# Minibinder variants against a Streptomyces terminase small subunit

The target is the terminase small subunit from Streptomyces.

Target sequence: MAGAGRNPRGPGKRLIRDERLRRELELCDRWGIPHSQFRGIGDGTWSERDRAKALAFLEYQRSVCPQCGTRYDDWDHGGDDEEDRYVAVLQKCVGCEVIADKQKELETSGESTHGMKVALVPAAVQAALELARGLHKARHIDD

Starting binder sequence: MSELEQALQAIIEEAISEVASHADRSKYPVSREIVGEEIVDIIMDRIDDYADYFESAGLTARMDGLRLNLIDASGRLIESQEVTFPDSMAQ

Modelled complex:
């Protein structure tokens, strides 16, 4: 009975349906730790299951489009009843909008953009830096 | 059906045994919640390992909390077993 009819496949199919496990393995990947260490069980070494999970997560990542975040295979539209697997919604990132506006400003300004990059800085931090520069200049007399 | 019951019980017992071994080697106390999650984690992998066996009988194995269920193509529950484990496995 034990082993009869068993065909080991690893955790790959589970990663498709188990978002929590995917998120845990993503964190383990970033930290370079075995999943058993993340769960708080075992002795901290890489078990066979830990290695299988890490490899399955790598394969899962390769099956996902990095631009849109969906799995390539989720779009297999072979049937008439193609219901709402995904829908497109508009989601505005205000930070990206501010960056784009500044980039357009630079493009239209006629100034050299050599070495220039747009960065977002907290407004209070920028104000403090400008104040510090003003105080620094006031302490040093130009010749 | 007795074969199906034995298959589910074997999956559950193997998972419990594996987690008990991991908990025994653990450097830190392991909560009952972690033990239960690890048992379910292993059962989920074993379900996939036995998929061809269950499919040959027209069945799909699924976990519902701590219950391991066999369902047919119409969604009818054919067999169900509860996962129970000793309190001594956790701290």

All structures and binding outcomes described here come from computation, and none has been measured.

## Helix 2 beside target R14 and R17

Q: Binder D48, in helix 2, forms a salt bridge with target R17. What does D48Y do?

A: The variant is a poorer predicted binder than the starting design, which remains the baseline. The model cannot place it on the target with confidence, so the contacts of Y48 are unknown. A neutral ring cannot replace the charge pairing with arginine, which probably accounts for the loss.

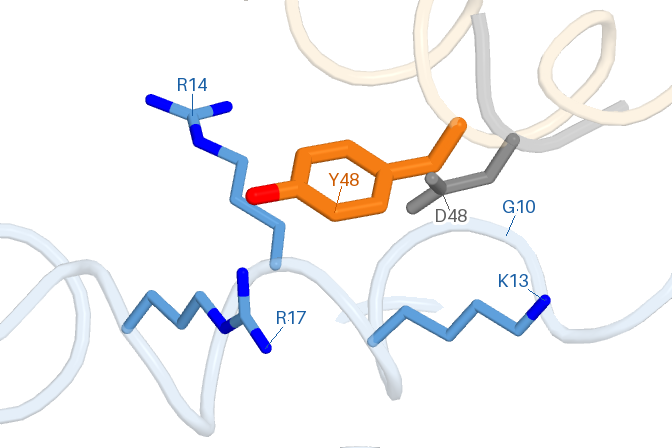
D48Y with target G10, K13, R14 and R17, showing the old side chain in gray, the new one in orange and target residues in blue. These views use one predicted model apiece and draw its polar contacts as dashes; a bond that most other predictions lack is treated as absent in the text.

Q: A turn earlier in helix 2, binder M44 rests against target R14. How does M44L compare?

A: Predicted binding is about the same, and the baseline keeps M44. Leucine also lies against R14, while binder D41 gains contact with target R39. Either nonpolar side chain seems able to cover the hydrocarbon stem of the arginine.

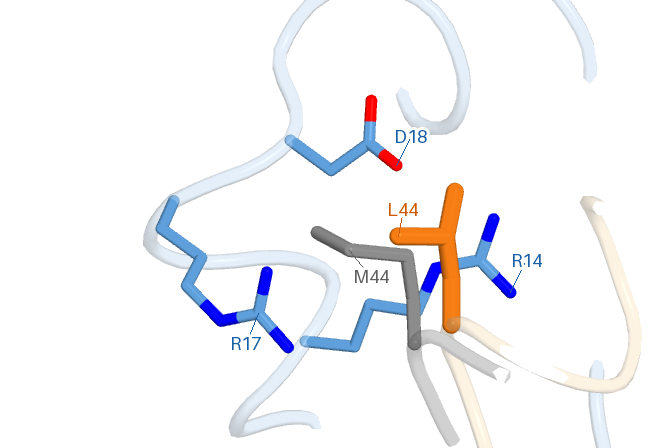
M44L with target R14, R17 and D18.

## Around target I41 and its loop

Q: Binder V19, in helix 1, only grazes target I41. What follows from V19A?

A: The change is predicted to boost binding and enters the baseline. A19 still only grazes I41, but contacts shift along helix 2. Binder E37 trades its salt bridge with target R20 for a backbone hydrogen bond to target R39. Binder E38 gains a salt bridge with target R49, and binder D41 replaces it in packing against R39. Alanine's small size and preference for helices may let the binder settle more favorably.

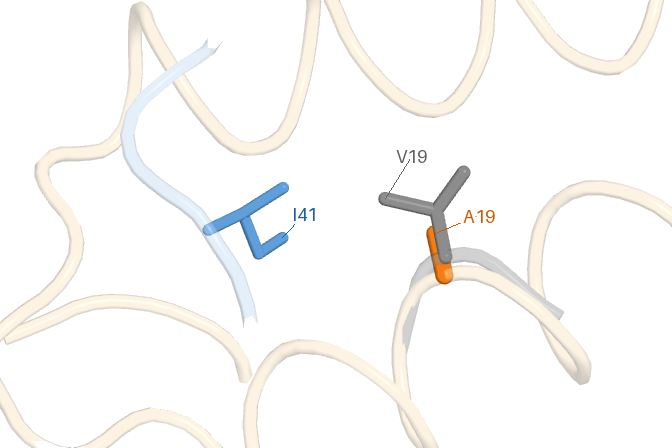
V19A beside target I41.

Q: Binder A23, also in helix 1, makes glancing contact with target I41. What is the effect of A23H?

A: This is a far poorer predicted binder, so A23 stays. No reliable bound arrangement emerges. Histidine may be too bulky for the space beside I41, although the light contact made by alanine does not itself explain so large a loss.

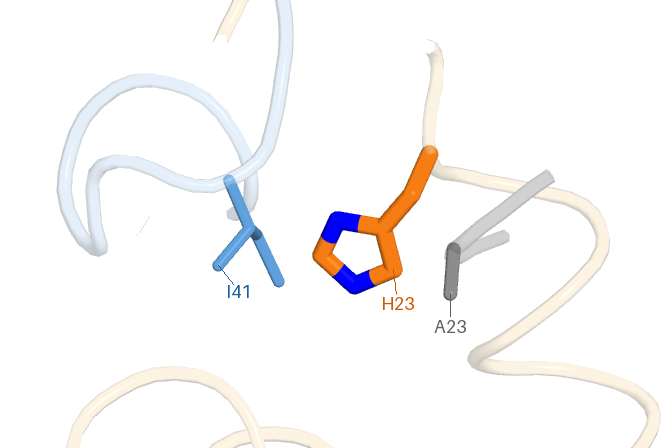
A23H beside target I41.

Q: Binder I34, in helix 2, brushes target R39, G40 and I41. How does I34G fare?

A: It is predicted to diminish binding and is not kept. G34 retains only a faint contact with I41. Target R39 loses its hydrogen bond with binder E37 and its salt bridge with binder E38, and binder E55 no longer pairs with target K13. Glycine removes the side chain and makes the backbone more flexible, which could loosen the helix that presents these residues.

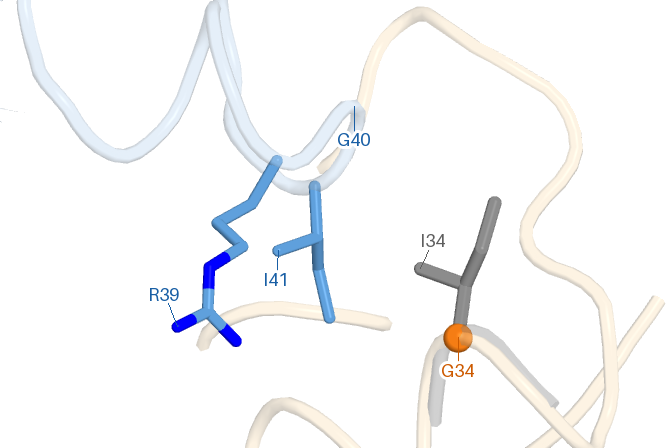
I34G with target R39, G40 and I41.

Q: Binder E38, in helix 2, forms salt bridges with target R39 and R49 and lies against target I41. What happens with E38D?

A: The variant is a far poorer predicted binder, and the baseline stands. Its position on the target is uncertain. Aspartate keeps the charge but is shorter and less suited to a helix, so reach toward I41 or helix stability may matter more here than charge alone.

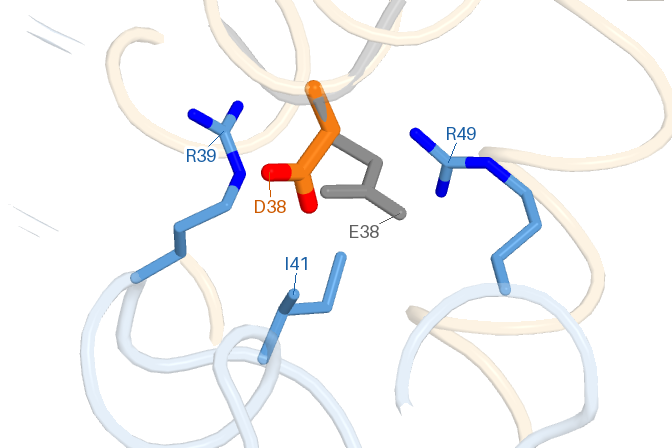
E38D, overlaid on the baseline's bound position, with target R39, I41 and R49.

Q: Binder S26, in the loop after helix 1, sits against target G42. What does S26D do?

A: It is predicted to diminish binding sharply, so S26 remains. The model finds no dependable placement for the variant. A carboxylate may be hard to accommodate so close to the target backbone, and nearby target D43 could repel it.

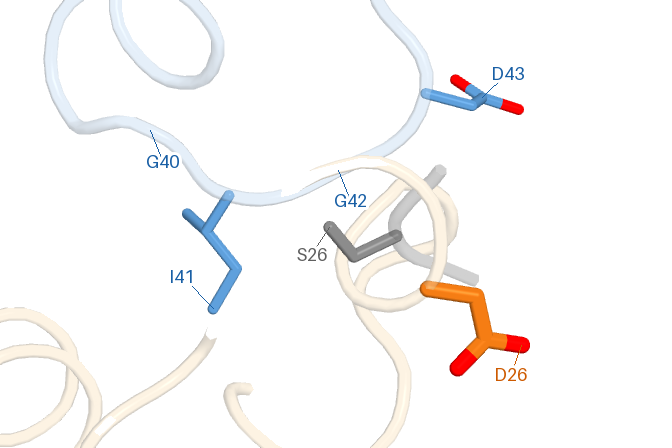
S26D, overlaid on the baseline's bound position, with target G40, I41, G42 and D43.

Q: With binder E38 still touching target I41 and paired with target R39 and R49, how does E38P compare?

A: The result is a far poorer predicted binder, and the change is dropped. The complex is too uncertain to read contacts from. Proline lacks the backbone NH that a helix relies on and has little reach, so it probably distorts helix 2 while giving up glutamate's interactions.

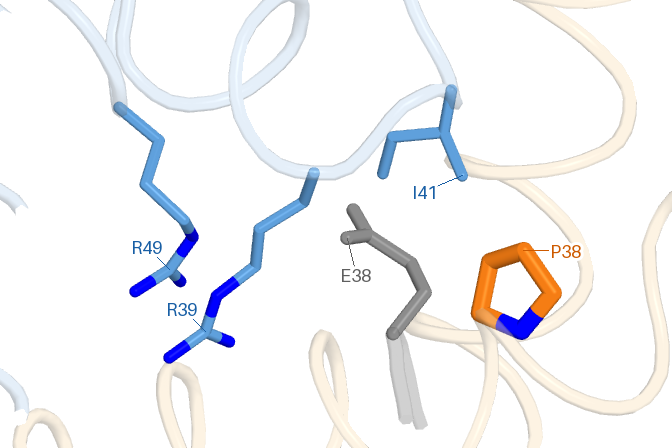
E38P with target R39, I41 and R49.

Q: Binder loop residue K27 shares a backbone-to-backbone hydrogen bond with target G42 and leans on target D43. What comes of K27H?

A: The change is predicted to diminish binding greatly, and the baseline keeps K27. No trustworthy complex is obtained. A flexible, positive lysine plausibly suits the acidic D43 better than a shorter, mostly neutral ring, which might also alter the shape of the binder loop.

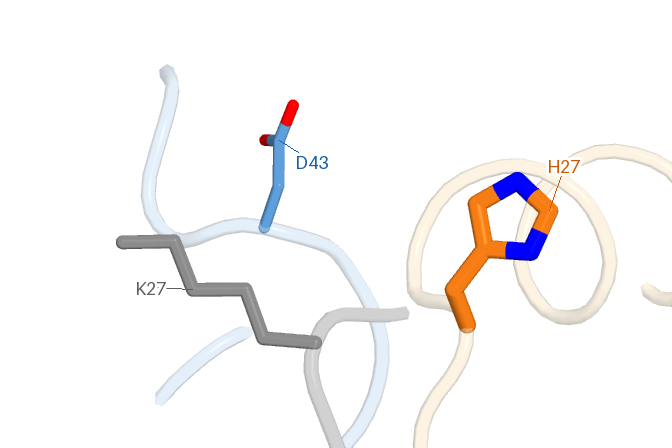
K27H, overlaid on the baseline's bound position, with target D43.

Q: Binder E38 combines contact with target I41 and salt bridges to target R39 and R49. What is the effect of E38H?

A: This variant is a better predicted binder, making V19A+E38H the baseline. H38 lies against I41 without the salt bridges. Binder E18 now presses against target R49, binder R25 meets target D43, and binder S26 hydrogen bonds to the backbone of target G42. Binder K27 loses its backbone bond to G42, and binder D41 its salt bridge with R49.

Negative charge therefore appears dispensable at position 38. Taken with the aspartate and proline results, this suggests a need for a side chain that covers I41 without disturbing the helix.

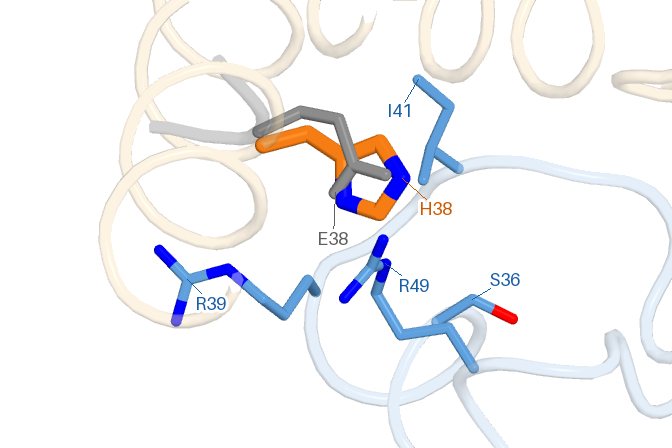
E38H with target S36, R39, I41 and R49.

## Charged contacts at target R49, D43 and R6

Q: Binder E18, in helix 1, lies along target R49 and forms a salt bridge with it. How does E18D fare?

A: It gives a poorer predicted binder, so E18 stays. D18 keeps the salt bridge but loses the packing, suggesting that glutamate's extra length is useful. The loss may also arise elsewhere, since binder D49 no longer pairs with target R6. New contacts from binder H22 to target G42 and from binder D48 to target K13 and R14 apparently do not compensate.

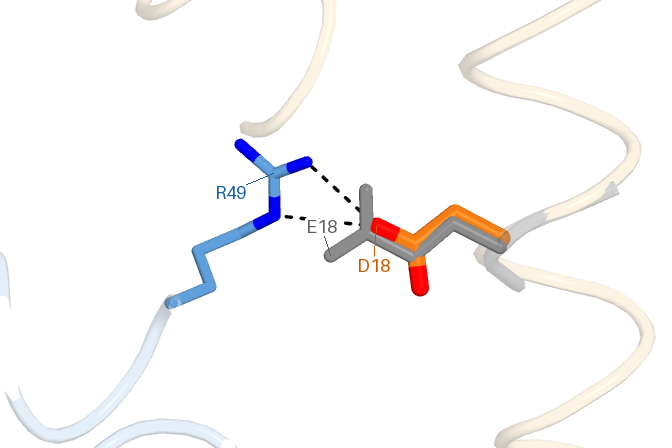
E18D beside target R49.

Q: Binder R25, at the end of helix 1, rests on target D43. What follows from R25K?

A: Predicted binding is essentially unchanged, and R25 is retained. Lysine touches both G42 and D43 on the target, while binder Q6 loses contact with target M1. Either long, positive side chain seems to suit this spot beside an aspartate.

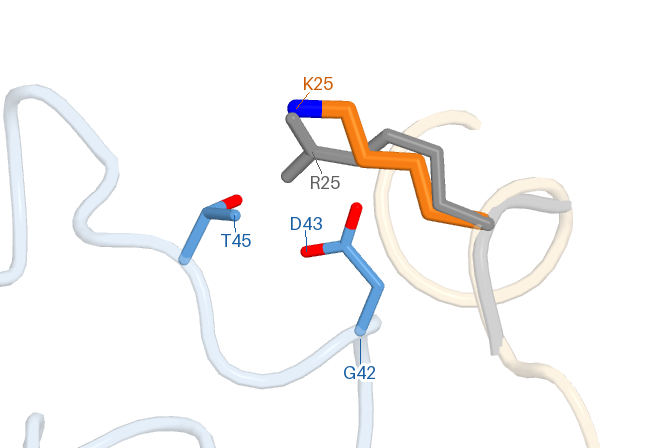
R25K with target G42, D43 and T45.

Q: Binder R46, in helix 2, sits close to target R6 and R49, which share its charge. What does R46L do?

A: It is predicted to boost binding, and the baseline becomes V19A+E38H+R46L. L46 only skims those arginines. Binder E14 gains a salt bridge with R6, and binder Q6 eases away from target M1. Because leucine contributes so little contact, the likely benefit is relief of charge repulsion, which may also free R6 to pair with E14.

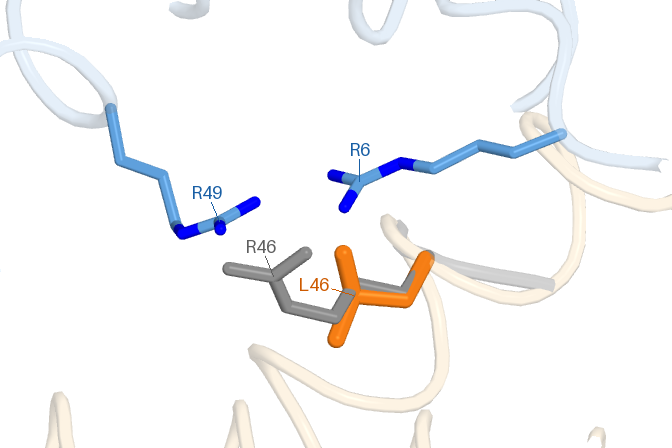
R46L with target R6 and R49.

## The target's N-terminus

Q: Binder Q6, early in helix 1, makes only light contact with target M1 and A2. How does Q6A compare?

A: The variant is about as good a predicted binder as the baseline, which keeps Q6. A6 has no persistent contact with the target, so the glutamine probably contributes little at this edge of the interface.

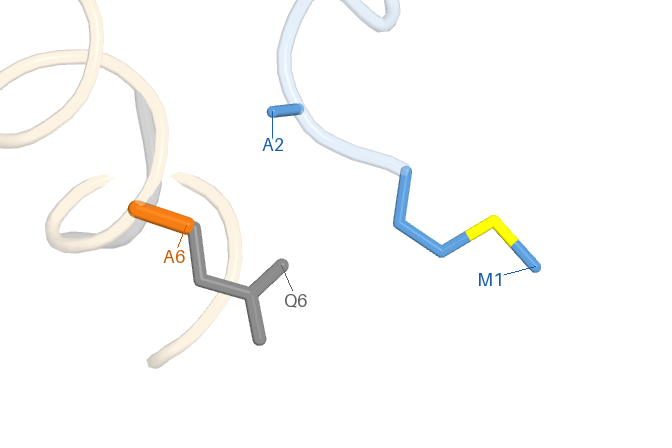
Q6A with target M1 and A2.

## The target surface from S36 to G42

Q: Binder S26 hydrogen bonds to the backbone of target G42. What happens with S26T?

A: Predicted binding holds about level, and S26 stays. Threonine makes the same hydrogen bond. Binder Y28 gains packing against target G40 and a hydrogen bond to its backbone, while binder H22 loses its backbone bond to G42 and binder V30 leaves target I41. These shifts may cancel out. A small, neutral hydroxyl side chain seems to fit where aspartate does not.

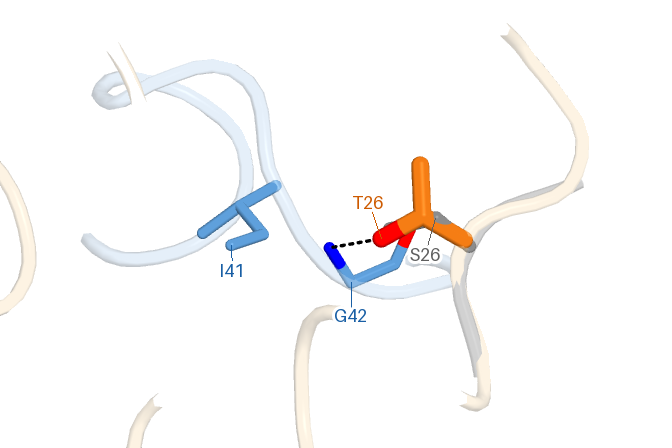
S26T with target I41 and G42.

Q: Binder H38 rests its ring on target I41. What is the effect of H38Y?

A: The variant is a better predicted binder, and the change is kept. Y38 stays against I41 and also reaches target S36 and R39. The larger ring probably helps by covering more of this surface, consistent with reach and packing mattering more than charge at position 38.

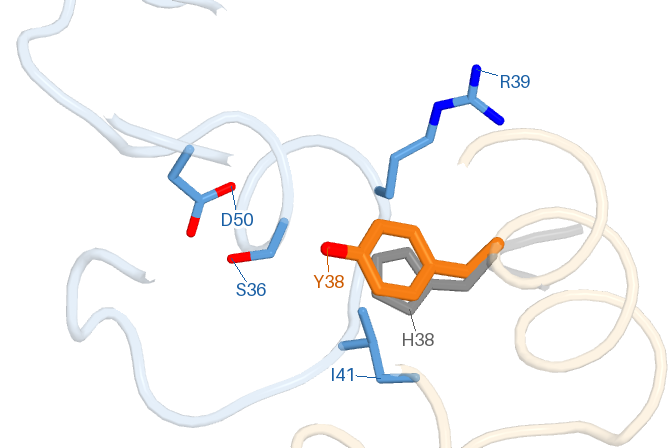
H38Y with target S36, R39, I41 and D50.

## The whole interface

The best design overall is V19A+E38Y+R46L, a far better predicted binder than the starting design, with a confidently modelled interface.

Its sequence: MSELEQALQAIIEEAISEAASHADRSKYPVSREIVGEYIVDIIMDLIDDYADYFESAGLTARMDGLRLNLIDASGRLIESQEVTFPDSMAQ

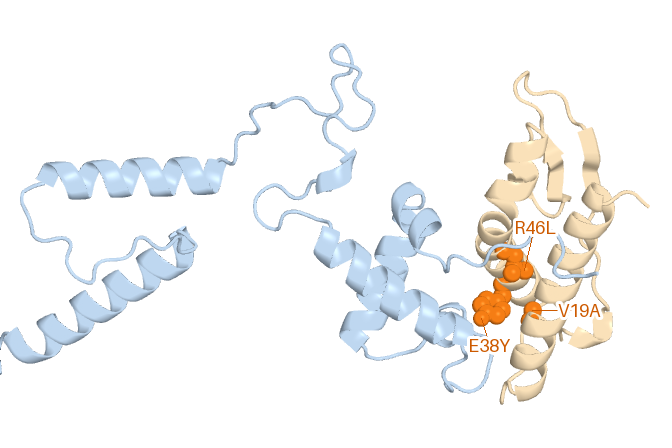
The whole final complex, with the target in pale blue, the binder in pale orange and side chains that differ from the start as orange spheres.

The predictions favor an acidic binder face against this arginine-rich target. In helix 2, binder D41 pairs with target R14, R39 and K53, and binder D45 with target R14, R49 and K53. Binder D48, D49 and D52 pair with target R17, R6 and R9, respectively. From helix 1, binder E14 meets target R6 and binder E18 meets target R49. Of these acidic positions only 18 and 48 are varied, and they favor glutamate over aspartate at 18 and aspartate over tyrosine at 48.

Around target I41, G42 and D43, the predictions favor a close fit. The binder does best with an aromatic ring at 38, especially tyrosine, along with alanine at 19 and 23, serine or threonine at 26, arginine or lysine at 25, and lysine at 27. Binder H22 and V30 complete the cover over I41. Against target R14, either methionine or leucine serves at binder position 44.

The predictions disfavor a positive charge at binder position 46, a bulky ring at 23, an acid at 26 and histidine at 27. They also disfavor short or helix-weakening residues where helix 2 meets target I41: glycine at 34, and aspartate or proline at 38.